Biochemist: Let's work through a nanobody against a metallophosphatase, or possibly one domain of it. I number both chains sequentially, from the first residue shown, not by an antibody scheme.
Target sequence: MSGRIYFLGDNHVSHEKIWRGRGFKSMEEHDLAVALSIFETCGRDDSLYLLGDISFGGAVAFHQSMMAAWREHRRKVGGPVPAETDRPKFSINVVQGNHDKSNMLRDLVSCGWITNYHSLREFRVGGQKVVATHVPIHPDCLDRWGINVHGHLHAHSINDHRYKCVSWEHYKKPVWIEDLIKPRNIV
Starting binder: QVQLQESGGGLVQSGGSLRLSCAASRNISSLNAMGWYRQAPGNQRELVASILGDKFKTYVDSVKGRFTISRDIAENTVYLQMNSLNPEDTAVYYCKGFKKRGTDTYDYWGKGTQVTVSS

Structure prediction before any mutation:
């Protein structure tokens, strides 16, 4: 059985400043909280799409934050503490952001954290076409049948129901695709 | 069945060196991580060293500075250079491989190779 599809944008692991605006006391506290939200949300067979700007400290910082969060999650819920070579039973894919270097993404594929990375990713859910990107795309690309799930804007959003910003600031966790595709005004 | 094959074990005097090799059979796709575990009689199997991709290396404290893990991704082979061996290193050494495909994870274990360090 396929799992759920989740989105999260702008993890910003090892970013020197973002943690202040997000209300954390340190970069370490921020990085742990973002990664912990992933393990608290995604389960077996789920697919997580990270919508860019995932790490400013390269693949090593991403690995370290994920391992710290996974170990904390396992201590809290019980079960074996994961080793450095363990990986969760959900997939992670990346839609590349403007700060995601290709060598970092290749390293994350090589070490098994991400399955693949893309410039753009399309989905279809219940007849609804969804396009996932890091930056929001031009409204002419979203004609009457498209929804754009994106990051980049952080706490800001576009006042148009076809755009769904999943930067950390909006939900503080990965967001299920079906929660995003509902019409804004159902009348 | 997919196999990992260890080689290079044997008997060595204290202070000596051994080089372990582990090759994955050619029908395994490239592994995301490989590593070495060991098990002495009466003990649980323990991690000795691991390598993620070809860059992130981890060692148990007792072997740091003495053992070196390395990997040839193209050959799907991992190596363990073991220097300054002492009798406490005596164990069966197992190769482990790990592969993630989407949501599926696969662990591969070798059959083990005996390392015996005499005093």
């Amino acid at each position: 059985m396929s799992g759920r599809i989740y989105f999260l944008g702008d993890n910003h692991v090892s970013h020197e400043k973002i943690w202040r605006g997000r209300g954390f006391k340190s970069m370490e506290e921020h990085d742990l909280a973002v990664a912990l939200s992933i393990f608290e949300t995604c389960g077996r067979d789920d697919s997580l799409y990270l919508l860019g700007d995932i790490s400013f400290g390269g693949a090593v910082a991403f690995h370290q934050s994920m391992m710290a969060a996974w170990r904390e999650h396992r201590r809290k819920v019980g079960g074996p503490v994961p080793a450095e070579t363990d990986r969760p039973k959900f997939s992670i894919n990346v839609v590349q952001g403007n700060h995601d270097k290709s060598n970092m993404l290749r390293d994350l594929v090589s070490c098994g954290w991400i399955t693949n990375y893309h410039s753009l990713r399309e989905f279809r859910v219940g007849g609804q076409k969804v396009v996932a990107t890091h930056v929001p795309i031009h409204p002419d690309c979203l004609d009457r049948w498209g929804i754009n799930v994106h990051g980049h804007l952080h706490a800001h959003s576009i006042n148009d129901h076809r755009y769904k910003c999943v930067s950390w600031e909006h939900y503080k966790k990965p967001v299920w695709i079906e929660d995003l595709i509902k019409p804004r005004n159902i009348v | 069945q997919v196999q990992l094959q260890e080689s290079g074990g044997g008997l060595v005097q204290s202070g000596g060196s051994l080089r372990l090799s582990c090759a994955a059979s050619r029908n395994i796709s490239s592994l995301n991580a490989m590593g070495w575990y060991r098990q002495a009689p009466g003990n649980q199997r323990e991690l000795v060293a691991s390598i993620l991709g070809d860059k992130f290396k981890t060692y148990v404290d007792s072997v740091k500075g003495r053992f070196t893990i390395s990997r040839d991704i193209a050959e799907n082979t991992v190596y363990l250079q073991m220097n300054s061996l002492n009798p406490e290193d005596t164990a069966v050494y197992y190769c482990k491989g790990f592969k993630k495909r989407g949501t599926d994870t696969y662990d591969y274990w070798g059959k083990g190779t005996q390392v015996t360090v005499s005093s």
How does this design sit?

Structural biologist: All of this, structures and verdicts on binding alike, comes from computation; nothing has been measured. In the model, all three CDRs touch the target. In CDR1, Asn32 hydrogen-bonds to the target backbone at Val109 and Ser110, and Ala33 sits against Thr85. In CDR2, Leu52 touches His63, Glu84 and Thr85, Lys55 forms a salt bridge with the target's Asp107, and Phe56 lies on His63. In CDR3, Phe98 rests on Arg87, Lys100 reaches Arg87 and the backbone of Phe90, Thr103 meets Asp45, Lys89 and Phe90, and Thr105 hydrogen-bonds to Lys89.

Biochemist: Take that last one, then. If you tried T105P in the binder, what outcome for binding would you anticipate?

Structural biologist: A decline, by the prediction. Thr105 offers Lys89 a hydrogen bond, and proline's side chain has no polar group to replace it, which may be the cost. The model no longer settles on a way for this mutant to sit, so the starting design remains the best design so far.

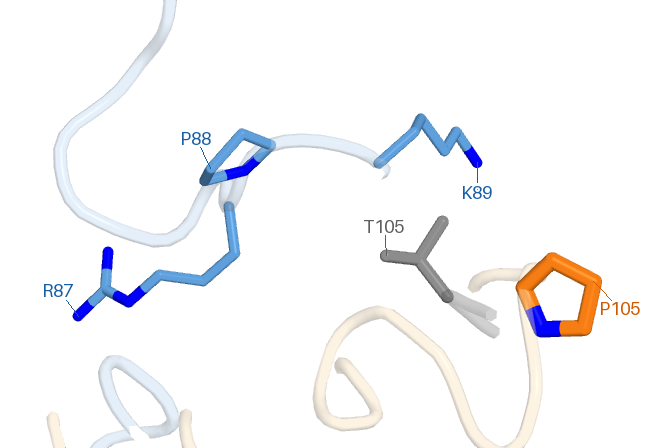
T105P laid onto the earlier design's pose, with the old side chain in gray, the new one in orange, and the target's Arg87, Pro88 and Lys89 in blue. Throughout, dashed lines are the polar contacts of just the one model drawn; a bond that most other predictions lack is treated as absent in the text.

Biochemist: Elsewhere in CDR3, after F98S, does the binder bind the target more or less avidly?

Structural biologist: Less avidly, it seems from the modelling. Phe98 covers the target's Arg87 with a broad aromatic face. Serine is small and polar, so it probably can't provide that cover, and the predicted complex loses its definition. The mutation is dropped.

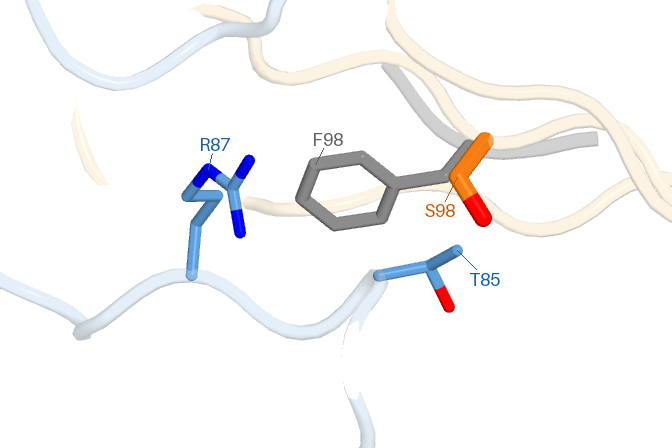
Close-up of F98S beside the target's Thr85 and Arg87.

Biochemist: Now CDR2, where Gly53 sits close to the target's Ser110 and Cys111. Tag the G53T variant with one of: better, worse, tie.

Structural biologist: Worse, as predicted. Gly53 only grazes those two residues, and the mutant has no dependable pose. Threonine adds bulk where glycine has no side chain at all, and there may be little room for it. The best design so far is unchanged.

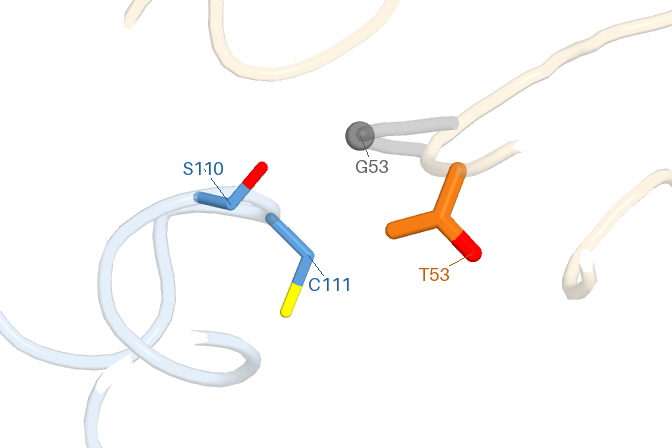
G53T laid onto the earlier design's pose, near the target's Ser110 and Cys111.

Biochemist: Back to position 98, with a greasy side chain this time. Up, down, or flat: predicted binding after F98L?

Structural biologist: Up, and by a large margin. Leu98 still rests on Arg87, but other contacts appear: the binder's Tyr37 hydrogen-bonds to Thr85, and Leu47 and Thr58 both touch Glu84. Leucine stays greasy without the aromatic ring's bulk, which perhaps lets the rest of the binder settle closer. F98L is kept, and this mutant is now the best design so far.

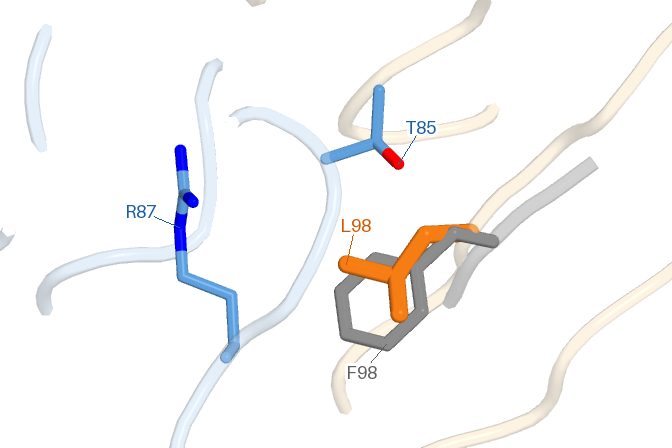
Close-up of F98L with the target's Thr85 and Arg87.

Biochemist: With Leu98 in place, Phe56 in CDR2 touches both Val60 and His63. What does F56N do to the binder's affinity for the target?

Structural biologist: Lowers it, and heavily, according to the prediction. Phe56 gives those two residues a large greasy surface. Asparagine is smaller and polar, a likely poor match for Val60 in particular, and the modelled pose becomes unreliable. Phe56 stays.

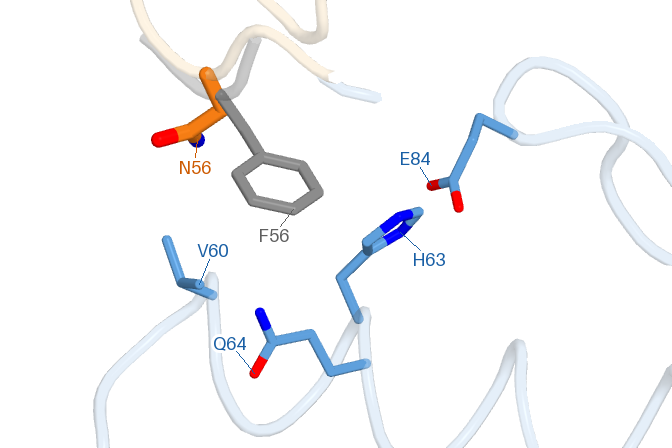
Close-up of F56N, with the target's Val60, His63, Gln64 and Glu84.

Biochemist: Could you give me your verdict on L98V: a help, a hindrance, or neither for binding the target?

Structural biologist: A hindrance, and a severe one in the model. Val98 touches Thr85 instead of Arg87. Leu47 loses Glu84, and the binder's Thr105 loses both its contact with Arg87 and its hydrogen bond to Lys89. Valine is greasy too, but shorter, so it may not reach Arg87 properly. Leu98 is retained.

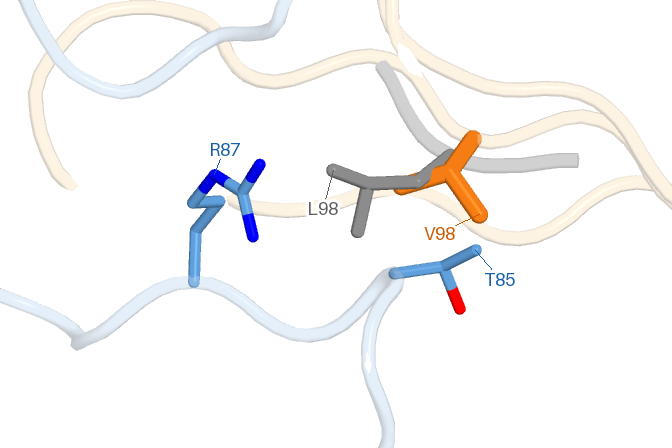
Close-up of L98V next to the target's Thr85 and Arg87.

Biochemist: Another subtle swap, in CDR2: Leu52, which lies against His63. If you tried L52I, what outcome for binding would you anticipate?

Structural biologist: A decline, the prediction says, although the contacts don't show why. Ile52 keeps His63 and also touches Glu84, Thr85 and Cys111, so on paper it does more. The two side chains have the same atoms and differ only in shape. I'd leave the cause open, and leave Leu52 alone.

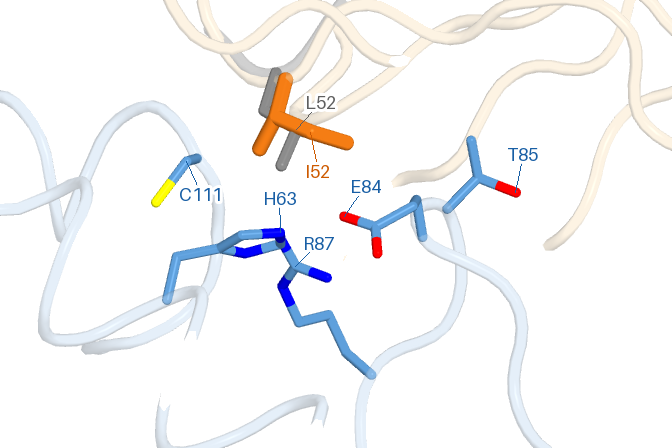
Close-up of L52I with the target's His63, Glu84, Thr85, Arg87 and Cys111.

Biochemist: Asp54 is in the same loop but makes no steady contact with the target. After D54L, does the binder bind more or less avidly?

Structural biologist: More avidly, it seems from the prediction, by a plain margin. Leu54 itself only brushes Ser110, so the contacts explain little. One possibility is charge: the neighboring Lys55 pairs with the target's Asp107, and a negative charge beside it may have been unwelcome. D54L joins F98L in the best design so far.

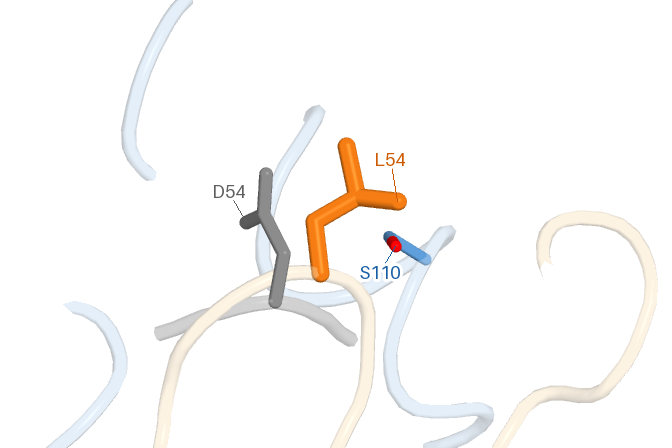
Close-up of D54L beside the target's Ser110.

Biochemist: Let me return to T105P, now on top of F98L and D54L. Better, worse, or tie?

Structural biologist: Better this time, in the model, and plainly so. In this background Thr105 leans on Arg87 and no longer shows the hydrogen bond to Lys89, so proline has less to lose. Pro105 sits against Lys89, Leu47 picks up Thr85 and Leu52 picks up Glu84, while Lys100 gives up Arg87. Two mutations separate this test from the earlier one, so I can't say which of them changed the result. T105P is carried forward.

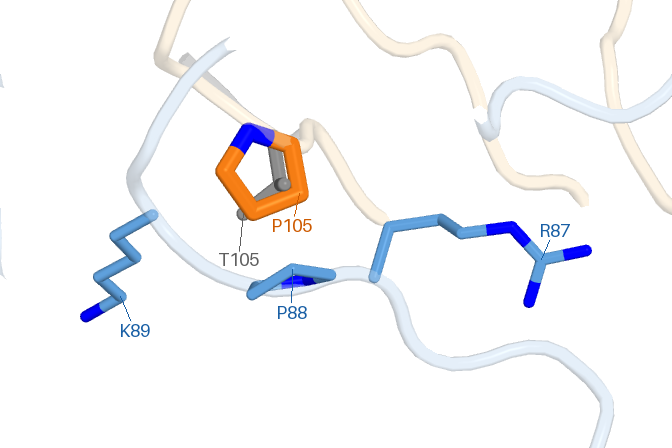
Close-up of T105P in the later background, with the target's Arg87, Pro88 and Lys89.

Biochemist: On to CDR1. Asn32 hydrogen-bonds to the backbone of Val109 and Ser110 and touches Cys111 and Gly112. Up, down, or flat: predicted binding after N32Q?

Structural biologist: Down, by a lot. Glutamine carries the same amide on a longer side chain, so the chemistry is kept and the length is not. The extra length probably doesn't fit those backbone contacts, and the model gives no trustworthy pose. Asn32 stays.

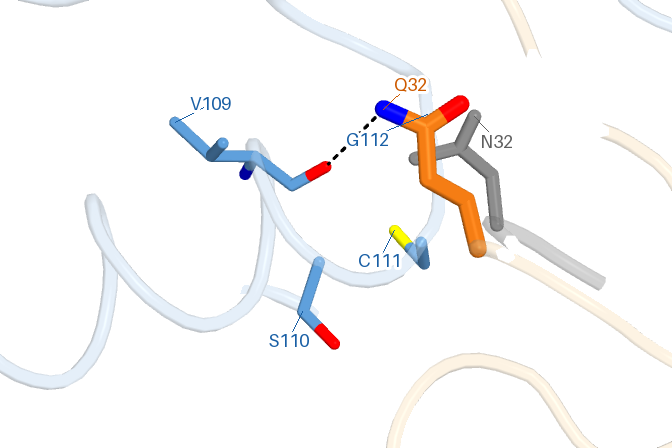
Close-up of N32Q with the target's Val109, Ser110, Cys111 and Gly112.

Biochemist: What does G53R, a long, positively charged side chain at the CDR2 glycine, do to the binder's affinity?

Structural biologist: Lowers it greatly, the prediction suggests. Arg53 does gain a contact with Ser110, but Leu47 loses Thr85 and Leu52 loses Glu84. The likely reading is that a bulky side chain here disturbs the neighboring contacts, which also fits the threonine result. Gly53 is kept.

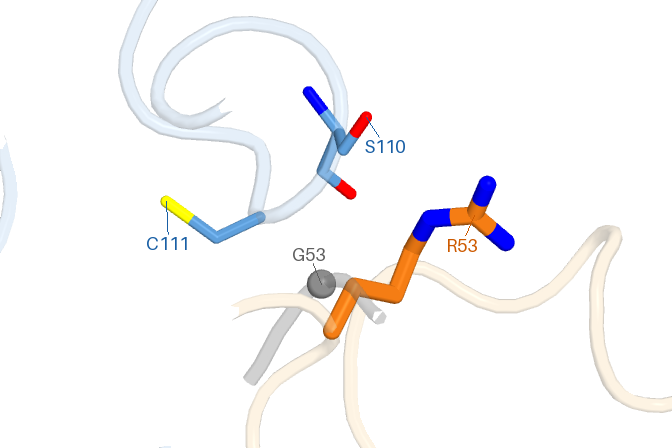
Close-up of G53R near the target's Ser110 and Cys111.

Biochemist: CDR3 has a glycine too, Gly102, lightly touching Phe90, Ser91 and Thr115. What's your verdict on G102L: a help, a hindrance, or neither?

Structural biologist: A strong hindrance, as modelled. Leucine puts a sizeable side chain where glycine has none, and the complex is no longer predicted with any certainty. Crowding is the natural suspicion. The best design so far holds.

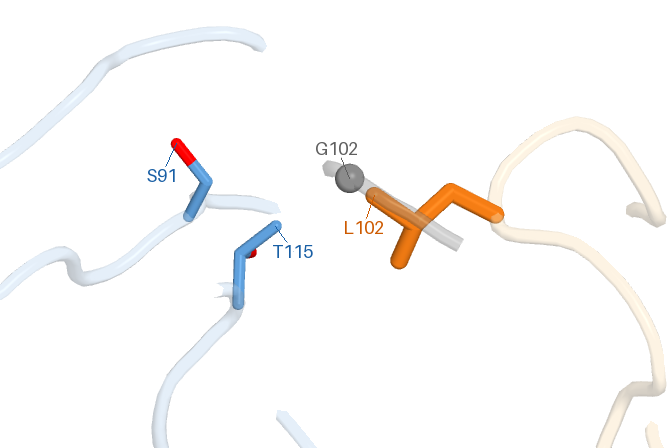
G102L laid onto the earlier design's pose, beside the target's Ser91 and Thr115.

Biochemist: Perhaps grease is the trouble. If you tried G102E, what would you anticipate?

Structural biologist: A steep decline again, by the prediction. Glutamate is polar and charged, yet the pose is just as uncertain, so removing the grease doesn't rescue the position. Both replacements are large, which keeps size as the simplest suspect. Gly102 remains.

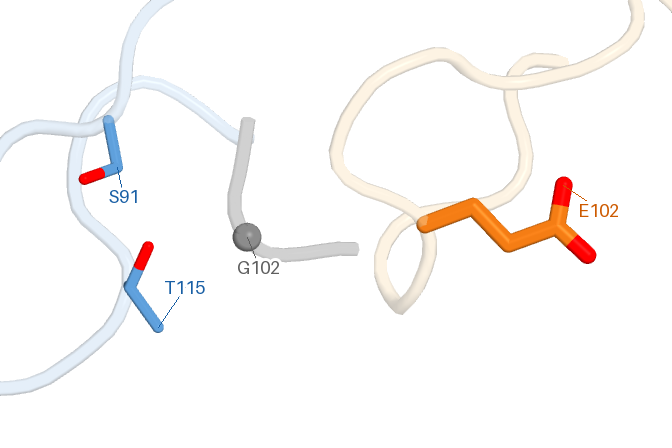
G102E laid onto the earlier design's pose, beside the target's Ser91 and Thr115.

Biochemist: At position 98, after L98H, does the binder bind more or less avidly?

Structural biologist: Much less avidly, it seems from the model. Leu98 lies on Arg87 as a greasy side chain, while histidine brings a polar ring that can carry a positive charge, an unpromising partner for arginine. No firm pose comes out, and Leu98 stays.

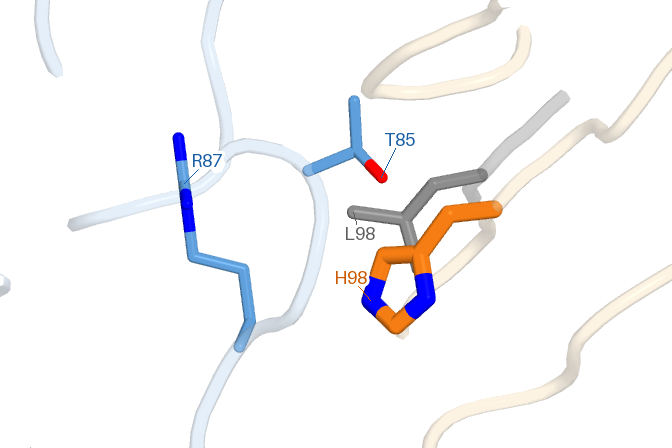
Close-up of L98H with the target's Thr85 and Arg87.

Biochemist: One smaller side chain at the CDR3 glycine, then. Tag G102T: better, worse, or tie?

Structural biologist: Worse, and far worse, in the prediction. Threonine is more compact than leucine or glutamate, but the modelled complex still falls apart. Greasy, charged and small polar side chains all fail here, so the position seems to want no side chain at all. The mutation is not kept.

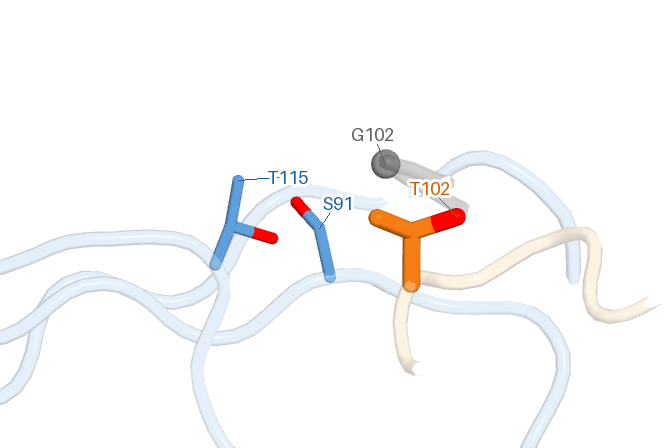
G102T laid onto the earlier design's pose, beside the target's Ser91 and Thr115.

Biochemist: Up, down, or flat: predicted binding after L98P?

Structural biologist: Sharply down. Proline is nonpolar, but it is compact and rigid, so it probably can't cover Arg87 as leucine does. The model finds no convincing arrangement, and Leu98 is kept once more.

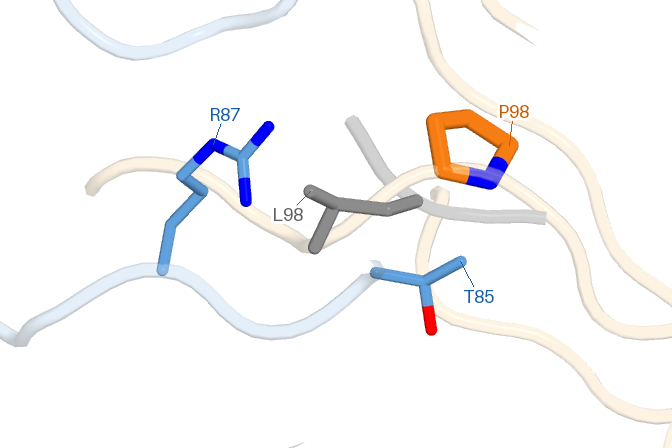
L98P laid onto the earlier design's pose, with the target's Thr85 and Arg87.

Biochemist: And Pro105, which rests on Lys89? What does P105V do to the affinity?

Structural biologist: Nothing meaningful; predicted affinity holds steady. Val105 touches both Arg87 and Lys89, Leu98 gains Asp86, and Lys100 regains Arg87. Against that, Lys55 loses its salt bridge with the target's Asp107, and Lys96 loses a hydrogen bond to the backbone of Thr85. The binder's Asp104 also moves away from the target's Asp45, easing a like-charge pairing. These changes may roughly cancel. Pro105 stays.

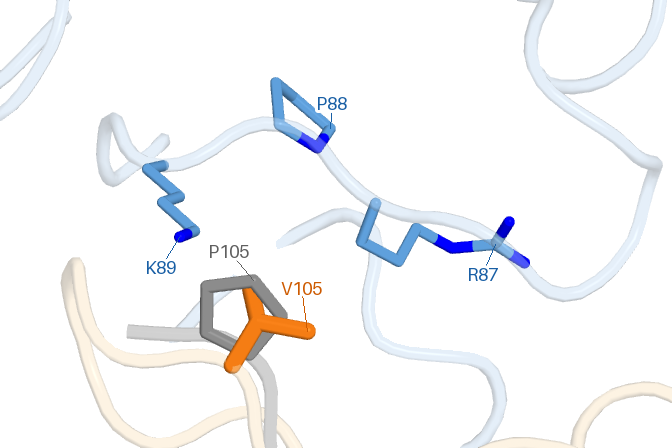
Close-up of P105V with the target's Arg87, Pro88 and Lys89.

Biochemist: Leu54 only brushes Ser110. Is L54I a help, a hindrance, or neither?

Structural biologist: Neither, really, as far as the prediction can tell. Residue 54 now makes a hydrogen bond to Ser110, but through its own backbone, not the isoleucine side chain. Both side chains are greasy and uncharged, which fits the tie. Leu54 is retained.

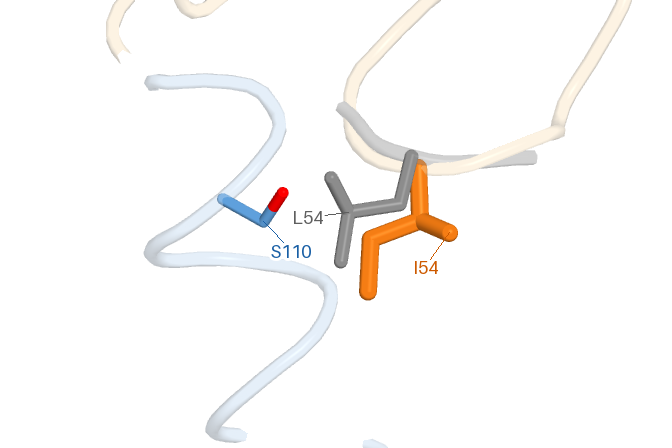
Close-up of L54I beside the target's Ser110.

Biochemist: So where does that leave us?

Structural biologist: The overall best is the starting design plus F98L, D54L and T105P, predicted to bind far better than the start, with a confidently modelled interface.
Best design: QVQLQESGGGLVQSGGSLRLSCAASRNISSLNAMGWYRQAPGNQRELVASILGLKFKTYVDSVKGRFTISRDIAENTVYLQMNSLNPEDTAVYYCKGLKKRGTDPYDYWGKGTQVTVSS

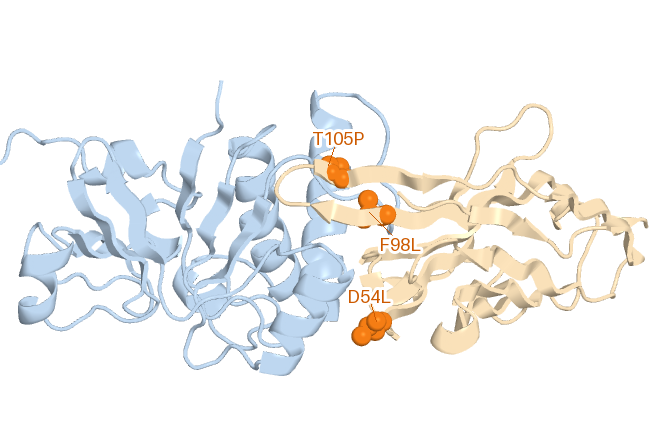
The whole complex, with the target in pale blue, the binder in pale orange, and the side chains that differ from the start as orange spheres.

Biochemist: What does this target want from a binder, then?

Structural biologist: The predictions favor a greasy, medium-length side chain at 98, lying on the target's Arg87. Leucine does best there; phenylalanine is workable but weaker, and serine, valine, histidine and proline all fall short. Position 56 favors a large aromatic against Val60, since asparagine fails. Position 52 favors leucine over isoleucine, for reasons the contacts don't reveal.

Asn32 looks tuned in length as well as chemistry for the backbone at Val109 and Ser110. Glycine is favored at 53 and 102, where every side chain tried is predicted to hurt. At 54, a greasy residue beats aspartate, with leucine and isoleucine level. At 105, proline and valine come out even in the best design, but proline hurt in the original background, so that lesson depends on context.

Biochemist: And charge?

Structural biologist: The target shows acids at Asp86 and Asp107, and in the model the binder's Lys96 and Lys55 pair with them. Those lysines look worth keeping, though neither was mutated. The binder's own Asp104 and Asp107 sit near the target's Asp45 and Asp86, like charge facing like. Changing them is a reasonable idea, but an untested one. What to avoid, on these predictions, is bulk at the two glycines, a polar side chain at 98 or 56, and extra length at 32.